# Substitutions in a nanobody against iron superoxide dismutase

The target was iron superoxide dismutase, an enzyme that converts superoxide to oxygen and hydrogen peroxide.

Target sequence: MSFELPALPYAKDALAPHISAETIEYHYGKHHQTYVTNLNNLIKGTAFEGKSLEEIIRSSEGGVFNNAAQVWNHTFYWNCLAPNAGGEPTGKVAEAIAASFGSFADFKAQFTDAAIKNFGSGWTWLVKNSDGKLAIVSTSNAGTPLTTDATPLLTVDVWEHAYYIDYRNARPGYLEHFWALVNWEFVAKNLAA

Starting nanobody: EVQLLESGGGLVQPGGSLRLSCAASGFSLKYYSMYWVRQAPGKGPEWVSTIEEVGDFAYYADSVKGRFTISRDNSKNTLYLQMNSLRAEDTAVYYCAKNDDGKGLSSSFYRGQGTLVTVSS

Here is the predicted structure of the unmutated complex.
């Protein structure tokens, strides 16, 4: 059985002006699609065929891991964004952020700084550790919290393909706009899980 | 076991060209994004270029865009940087780099020993 590119949760132009339709066209339609295609080719005829995406991520290495994790990371990322979203979290999310970071403002500054400083291509995450505390972690390349005991709550893609069309090498500008798109409802769902 | 070996540096006059090579071993270049980074004397590392494992997508620092071209040959497990229209400010040690697999919650990267490029009349 083959993996498929999931439907985008919104129209290709729905995240403008923060993320352009052109960026989505390439990021979703080329990059994400290619990870799906590569994964299917790599697992064909192997013991991974028929396993869930998460099982493959946790048990694979090399190219299989890189493509499987990127498929998962990108699907998660699209759900972390929404049109007409952003602002500040409320409810349980706001409480957990305050408990772990002192305030939303402190969390936002720390998350933004971590994403800017994540050298090379990768991802920066808000996670819930097994002890219930929230933390900011960065991963390189295809790295993902799925290989740990932590629960991913929010991510930002800091691969150049996520921002280069709109922002060139100005990752800080991309991060400023990211906050206008954060889907706090999705974060709340992840926290409750 | 991961090894990156840069070569092709040297002394060149302004306006000249060089082609850097990075021979990779211990991993398949095909499945990783690859980077060129440079470090001028007395300065910190500066990102120069990235090439993705997906297709021909490549990205450049503004300071080199239009003059440098990153490429790779997966069959030879080798990364390249074609540097044209070189300027004195391009003088640096050039490193190719690879991020870690990232299976844990950490960020690290591997680089070679570098190859020196000196642009001087």
């Amino acid at each position: 059985m083959s993996f498929e590119l999931p439907a985008l949760p919104y129209a290709k132009d729905a995240l403008a002006p923060h993320i352009s339709a052109e960026t989505i066209e390439y990021h979703y339609g080329k990059h994400h699609q290619t990870y799906v295609t590569n994964l299917n080719n790599l697992i064909k005829g192997t013991a991974f065929e028929g396993k869930s995406l998460e099982e493959i991520i946790r048990s694979s290495e090399g190219g299989v891991f890189n493509n499987a994790a990127q498929v998962w990371n990108h699907t998660f990322y699209w759900n972390c964004l929404a049109p007409n979203a952003g602002g500040e979290p409320t409810g349980k999310v706001a409480e957990a952020i305050a408990a772990s970071f002192g305030s939303f403002a402190d969390f936002k500054a720390q998350f933004t700084d971590a994403a800017i400083k994540n050298f090379g291509s990768g991802w920066t995450w808000l996670v819930k550790n097994s002890d219930g505390k929230l933390a900011i972690v960065s991963t390189s390349n295809a790295g993902t919290p799925l290989t740990t005991d932590a629960t991913p709550l929010l991510t930002v893609d800091v691969w150049e393909h996520a921002y280069y069309i709109d922002y060139r090498n100005a990752r800080p500008g991309y991060l400023e706009h990211f906050w206008a798109l954060v889907n706090w409802e999705f974060v709340a769902k992840n926290l409750a899980a | 076991e991961v090894q990156l070996l840069e070569s092709g540096g040297g002394l060149v006059q302004p306006g000249g060209s060089l082609r850097l090579s990075c021979a990779a071993s211990g991993f398949s270049l095909k499945y990783y994004s690859m980077y060129w980074v440079r470090q001028a004397p007395g300065k910190g590392p500066e990102w120069v270029s990235t090439i993705e494992e997906v297709g021909d997508f490549a990205y450049y620092a503004d300071s080199v865009k239009g003059r440098f071209t990153i490429s790779r040959d997966n069959s030879k497990n080798t990364l390249y940087l074609q540097m044209n229209s070189l300027r004195a400010e391009d003088t640096a040690v050039y490193y190719c780099a690879k991020n870690d697999d990232g299976k844990g919650l950490s960020s690290s990267f591997y680089r070679g020993q570098g190859t020196l490029v000196t642009v001087s009349s």

All structures and outcomes here were computed predictions, with no experiment behind them. Residues are numbered sequentially along each chain, not by an antibody scheme.

The starting design used all three CDRs. CDR2 lay against the target's helices, with its Glu52 hydrogen-bonded to target His31 and His161 and its Phe57 and Tyr59 packed alongside. CDR1 reached target Gly63, Ser121 and Trp159, while CDR3 met target Phe119 and the stretch from Val137 to Thr148. Each candidate was made from the incumbent, the best design so far, and compared with it.

## 1. N99V

Asn99 in CDR3 hydrogen-bonded to the backbone of target Ser121 and rested against Ser140. Valine was expected to make little difference and was not kept. It touched target Ser140 and Asn141, and binder Tyr35 gained a hydrogen bond to that asparagine, perhaps offsetting the lost one.

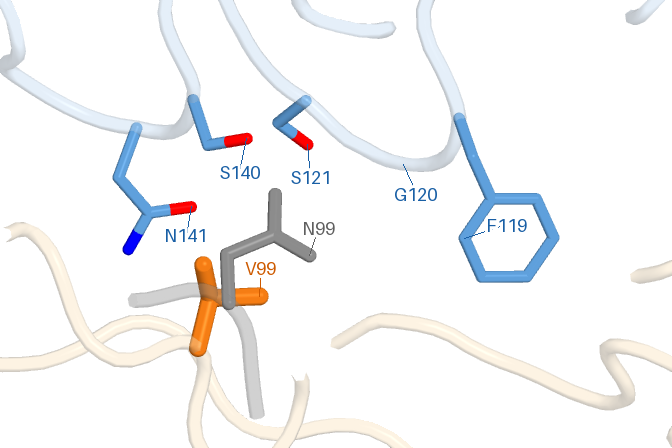
N99V (old side chain gray, new orange) beside target Phe119, Ser121, Ser140 and Asn141 (blue). In every panel, a dashed line is a polar contact in that particular model; only those that persist from model to model count as bonds in the text.

## 2. Y59N

The ring of CDR2's Tyr59 lay across target Glu160, His161 and Tyr164. The substitution was expected to hurt, so the incumbent stayed. Asn59 reached only target Glu160, suggesting that the small amide left useful surface uncovered.

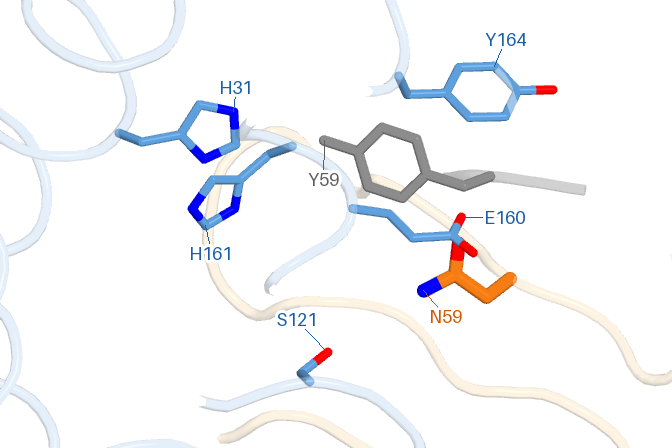
Y59N with target Glu160, His161 and Tyr164.

## 3. E52Y and K103Q

Binder Glu52 bridged target His31 and His161, while CDR3's Lys103 contacted target Ser60, Phe65 and Thr147. Together the substitutions were expected to hurt badly, and both were dropped. No reliable pose emerged. A bulky ring may not fit between the histidines, but its effect could not be separated from losing the lysine.

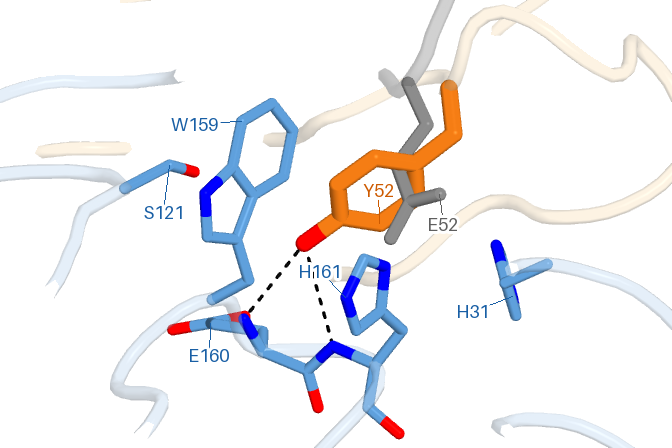
E52Y with target His31, Trp159 and His161.

## 4. E52N and E53M

Next to the histidine-bridging Glu52, binder Glu53 hydrogen-bonded to target Tyr35. Replacing both was expected to hurt greatly, and the incumbent stood. The candidate could not be placed with confidence. Removing two neighboring carboxylates plausibly undid CDR2's polar anchoring, though either might have mattered more.

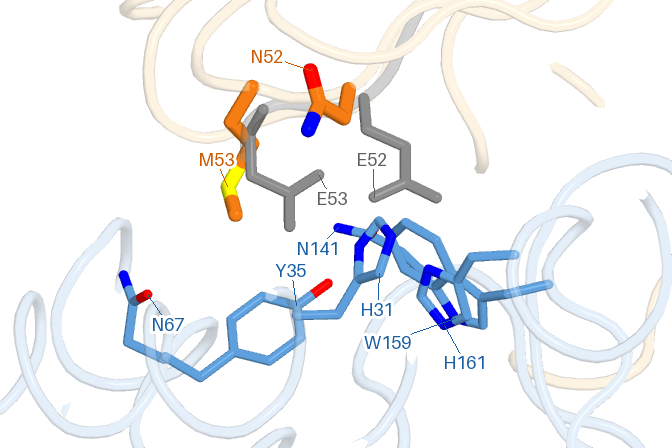
E52N and E53M laid onto the incumbent's pose, near target His31, Tyr35, Trp159 and His161.

## 5. Y35R and Y59R

Binder Tyr35 touched target Gly120 and hydrogen-bonded to Ser121, and binder Tyr59 covered target Glu160, His161 and Tyr164. The pair was expected neither to help nor to hurt, and was not adopted.

The pose shifted. Arg35 found no steady partner, Arg59 retained target Glu160 and Tyr164, and binder Tyr31 and Tyr32 gained target Asn38 and Gly63, respectively. These gains may have balanced the losses.

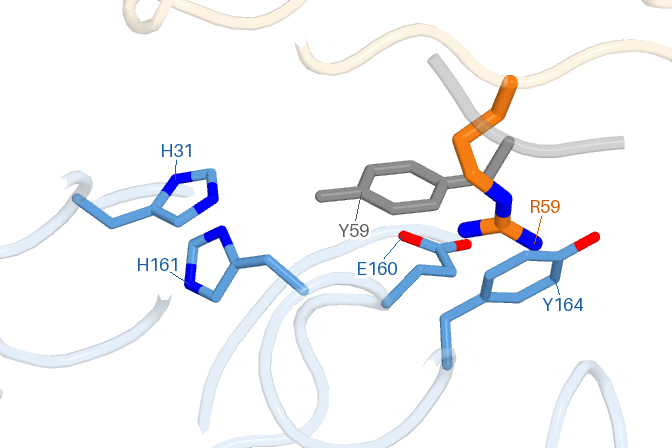
Y59R with target Glu160, His161 and Tyr164.

## 6. E52D and F109H

Binder Glu52 linked the two target histidines, and CDR3's Phe109 leaned on target Phe119. This combination was expected to hurt severely and was discarded. With no trustworthy pose, contacts could not show whether the shorter acid, the more polar ring or both were responsible.

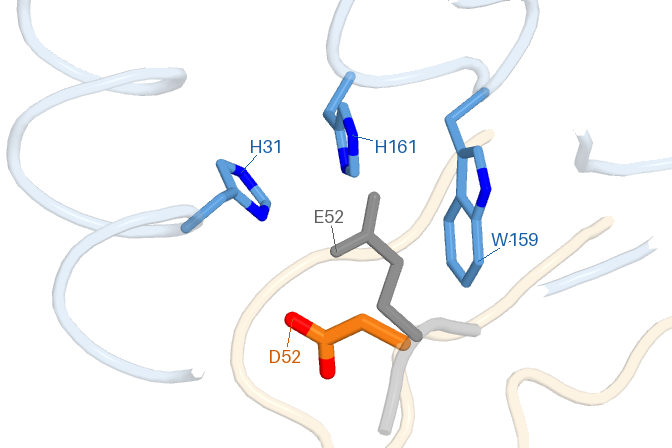
E52D laid onto the incumbent's pose, near target His31, Trp159 and His161.

## 7. T50V

Thr50 in CDR2 sat against target Glu160. The expected effect was neutral, so threonine remained. Val50 only grazed target Ser121 and Glu160, and binder Asn99 lost its hydrogen bond. New contacts from binder Trp47 to target Phe119 and from binder Asp62 to target Asn169 possibly compensated.

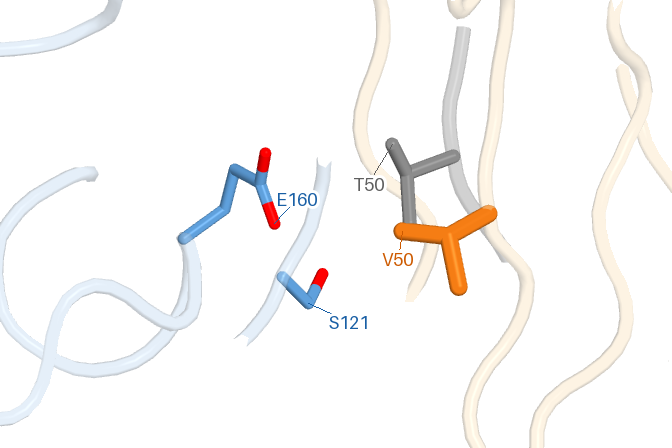
T50V with target Ser121 and Glu160.

## 8. Y35P and E53D

Binder Tyr35 hydrogen-bonded to target Ser121, and binder Glu53 to the target's own Tyr35. These substitutions were expected to help, and the candidate became the incumbent.

Pro35 made no steady contact, while Asp53 kept the bond to target Tyr35 and added packing against Trp159. Binder Ser33 now hydrogen-bonded to target Ser121 and Asn141, and binder Trp47 met target Asn169. Smaller side chains may have let the loops settle closer, although neither substitution could be credited alone.

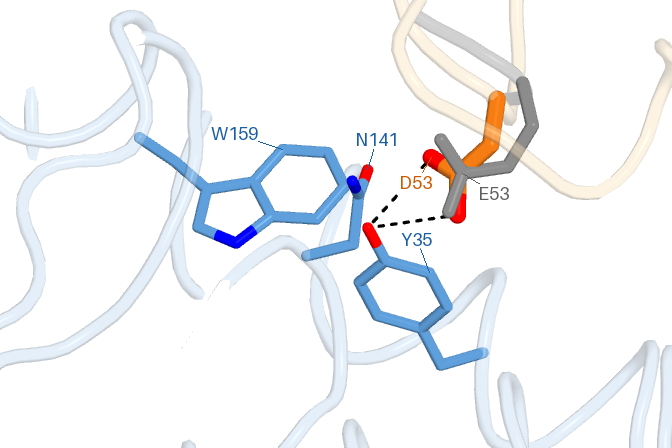
E53D with target Tyr35, Asn141 and Trp159.

## 9. Y31R and E52D

CDR1's Tyr31 lay against target Leu42 and Gly63, its backbone bonded to Asn66, and binder Glu52 still bridged the histidines. Changing both was expected to hurt, and neither change was kept.

Arg31 retained only target Gly63. Asp52 touched target His31 and Trp159 but hydrogen-bonded only to His161. Aspartate was perhaps too short to span both histidines, though lost aromatic packing could also explain the result.

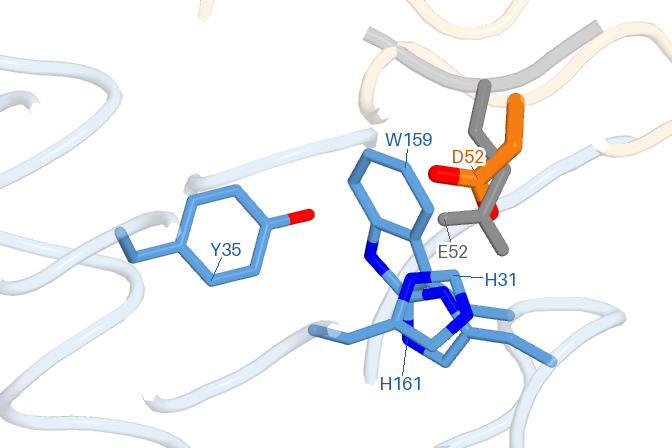
E52D with target His31, Tyr35, Trp159 and His161.

## 10. S33T

Binder Ser33 touched target Trp159 and hydrogen-bonded to Ser121 and, through its backbone, Asn141. Threonine was expected to hurt, so serine stayed. Thr33 preserved the packing but lost both bonds, and binder Thr50 and Lys65 lost bonds too. The site was probably too tight for an extra methyl group.

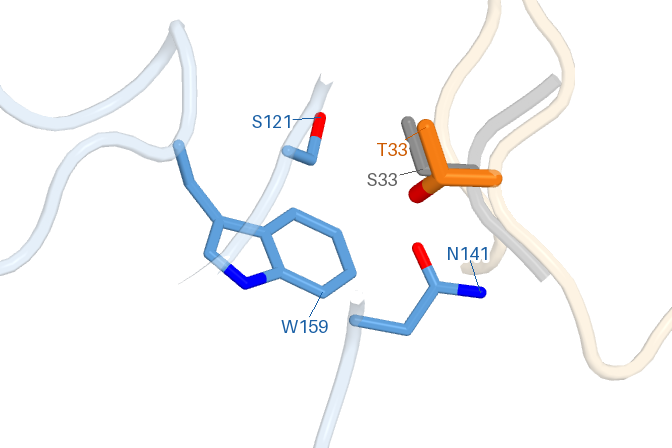
S33T with target Ser121, Asn141 and Trp159.

## 11. F57N and L105Q

CDR2's Phe57 rested on target Tyr26, Lys30 and His31, and CDR3's Leu105 on target Val137, Pro145 and Thr148. The pair was expected to hurt heavily and was set aside. Asn57 made just a hydrogen bond to target His31, and Gln105 no longer reached target Pro145. Polar amides likely made poor replacements for hydrophobic packing at one or both sites.

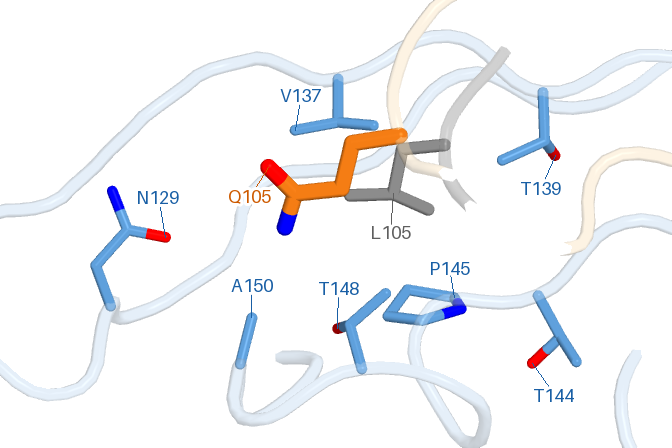
L105Q with target Val137, Pro145 and Thr148.

## 12. F109Y

In the incumbent, binder Phe109 no longer had a steady target contact. Adding a hydroxyl was expected to help, and F109Y was carried forward.

Tyr109 nestled against target Phe119 and Ser140 and hydrogen-bonded to Asn141 and the Ser121 backbone. Binder Asn99 and Ser107 also gained packing. The hydroxyl probably gave the ring a polar foothold in these target loops.

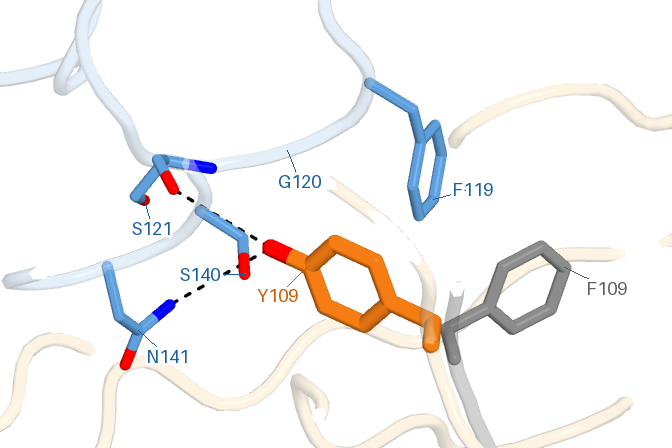
F109Y with target Phe119, Ser121, Ser140 and Asn141.

## 13. D100K and S107P

In CDR3, Asp100 only brushed target Ser140, and Ser107 lay against target Ser138 and Thr139. The two substitutions were expected to help, giving a new incumbent.

Lys100 had no steady partner, and Pro107 touched target Ser138. The backbones of binder Gly104 and Ser106 gained hydrogen bonds to target Ser140, although contacts with target Tyr26 and Thr147 disappeared. Proline may have stiffened the loop in a useful shape, but the charge reversal could also have contributed.

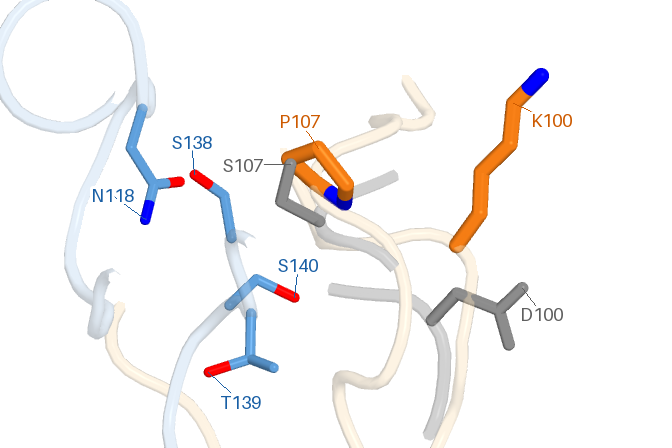
S107P and D100K with target Ser138, Thr139 and Ser140.

## 14. V54E

Val54 in CDR2 was tucked against target Thr34 and Tyr35. Glutamate there was expected to hurt and was not retained. It traded that packing for a hydrogen bond to target Asn38, while binder Asp53 lost its bond to target Tyr35 and its contact with Trp159. A third consecutive acid may have unsettled the loop.

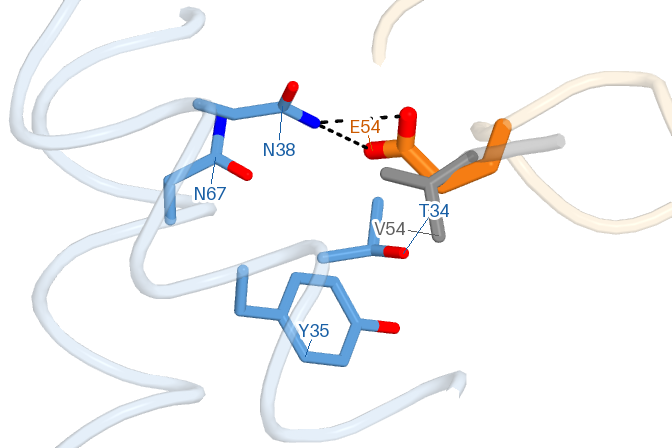
V54E with target Thr34, Tyr35 and Asn38.

## 15. S106L

Binder Ser106 hydrogen-bonded through its backbone to target Ser140. The incumbent stayed, because leucine was expected to hurt. Leu106 made no lasting contact. Since the lost bond belonged to the backbone, the larger side chain presumably altered how the loop sat.

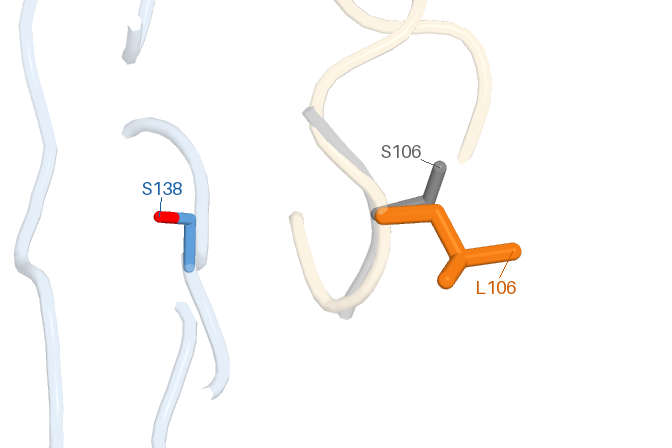
S106L with target Ser138.

## 16. Y59T

Binder Tyr59 still spanned target Glu160, His161 and Tyr164. Little change was expected from threonine, and tyrosine was kept.

Thr59 held target Glu160 and Tyr164, while binder Glu52 exchanged its bond to target His31 for one to the Glu160 backbone. Threonine and arginine both preserved contact with target Tyr164 and asparagine did not, suggesting that this contact mattered more than the ring itself.

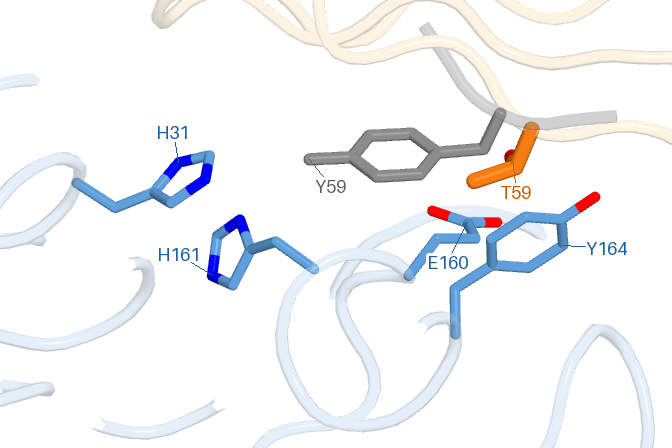
Y59T with target His31, Glu160, His161 and Tyr164.

## The resulting design

The best design was candidate 13, carrying Y35P, E53D, D100K, S107P and F109Y. Its interface was modelled with confidence and predicted to be far better than the starting one.

Final sequence: EVQLLESGGGLVQPGGSLRLSCAASGFSLKYYSMPWVRQAPGKGPEWVSTIEDVGDFAYYADSVKGRFTISRDNSKNTLYLQMNSLRAEDTAVYYCAKNKDGKGLSPSYYRGQGTLVTVSS

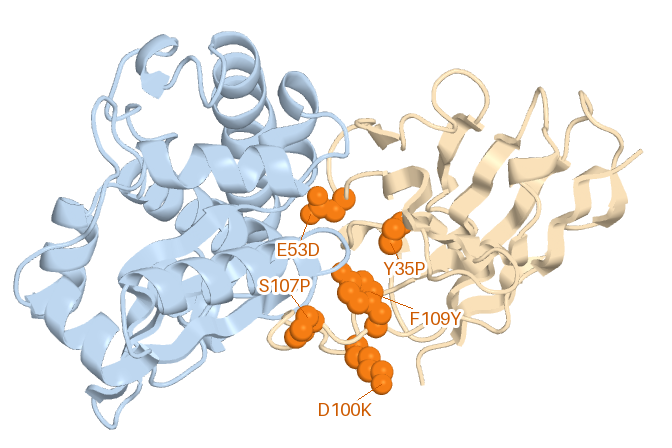
The final complex, with the target pale blue, the binder pale orange and the substituted side chains as orange spheres.

## What this target wants from a binder

Along the target's helices, the predictions favored precisely placed acids flanked by hydrophobic packing. Binder Glu52 bridged target His31 and His161, while binder Asp53 and Val54 engaged target Tyr35. Every candidate that replaced Glu52 fared worse, though each carried a second substitution. Binder position 59 appeared to need a side chain that reached target Tyr164.

Around the target's loops, the models preferred a small hydrogen-bonding serine at binder position 33 and did not require tyrosine at 35. They also favored a CDR3 backbone able to bond to target Ser140, and a tyrosine at binder position 109, which ended up packed against target Phe119 and bonded to its backbone.

On the binder, the predictions argued against threonine at 33, glutamate at 54, asparagine at 59, leucine at 106, and making Phe57 and Leu105 polar together.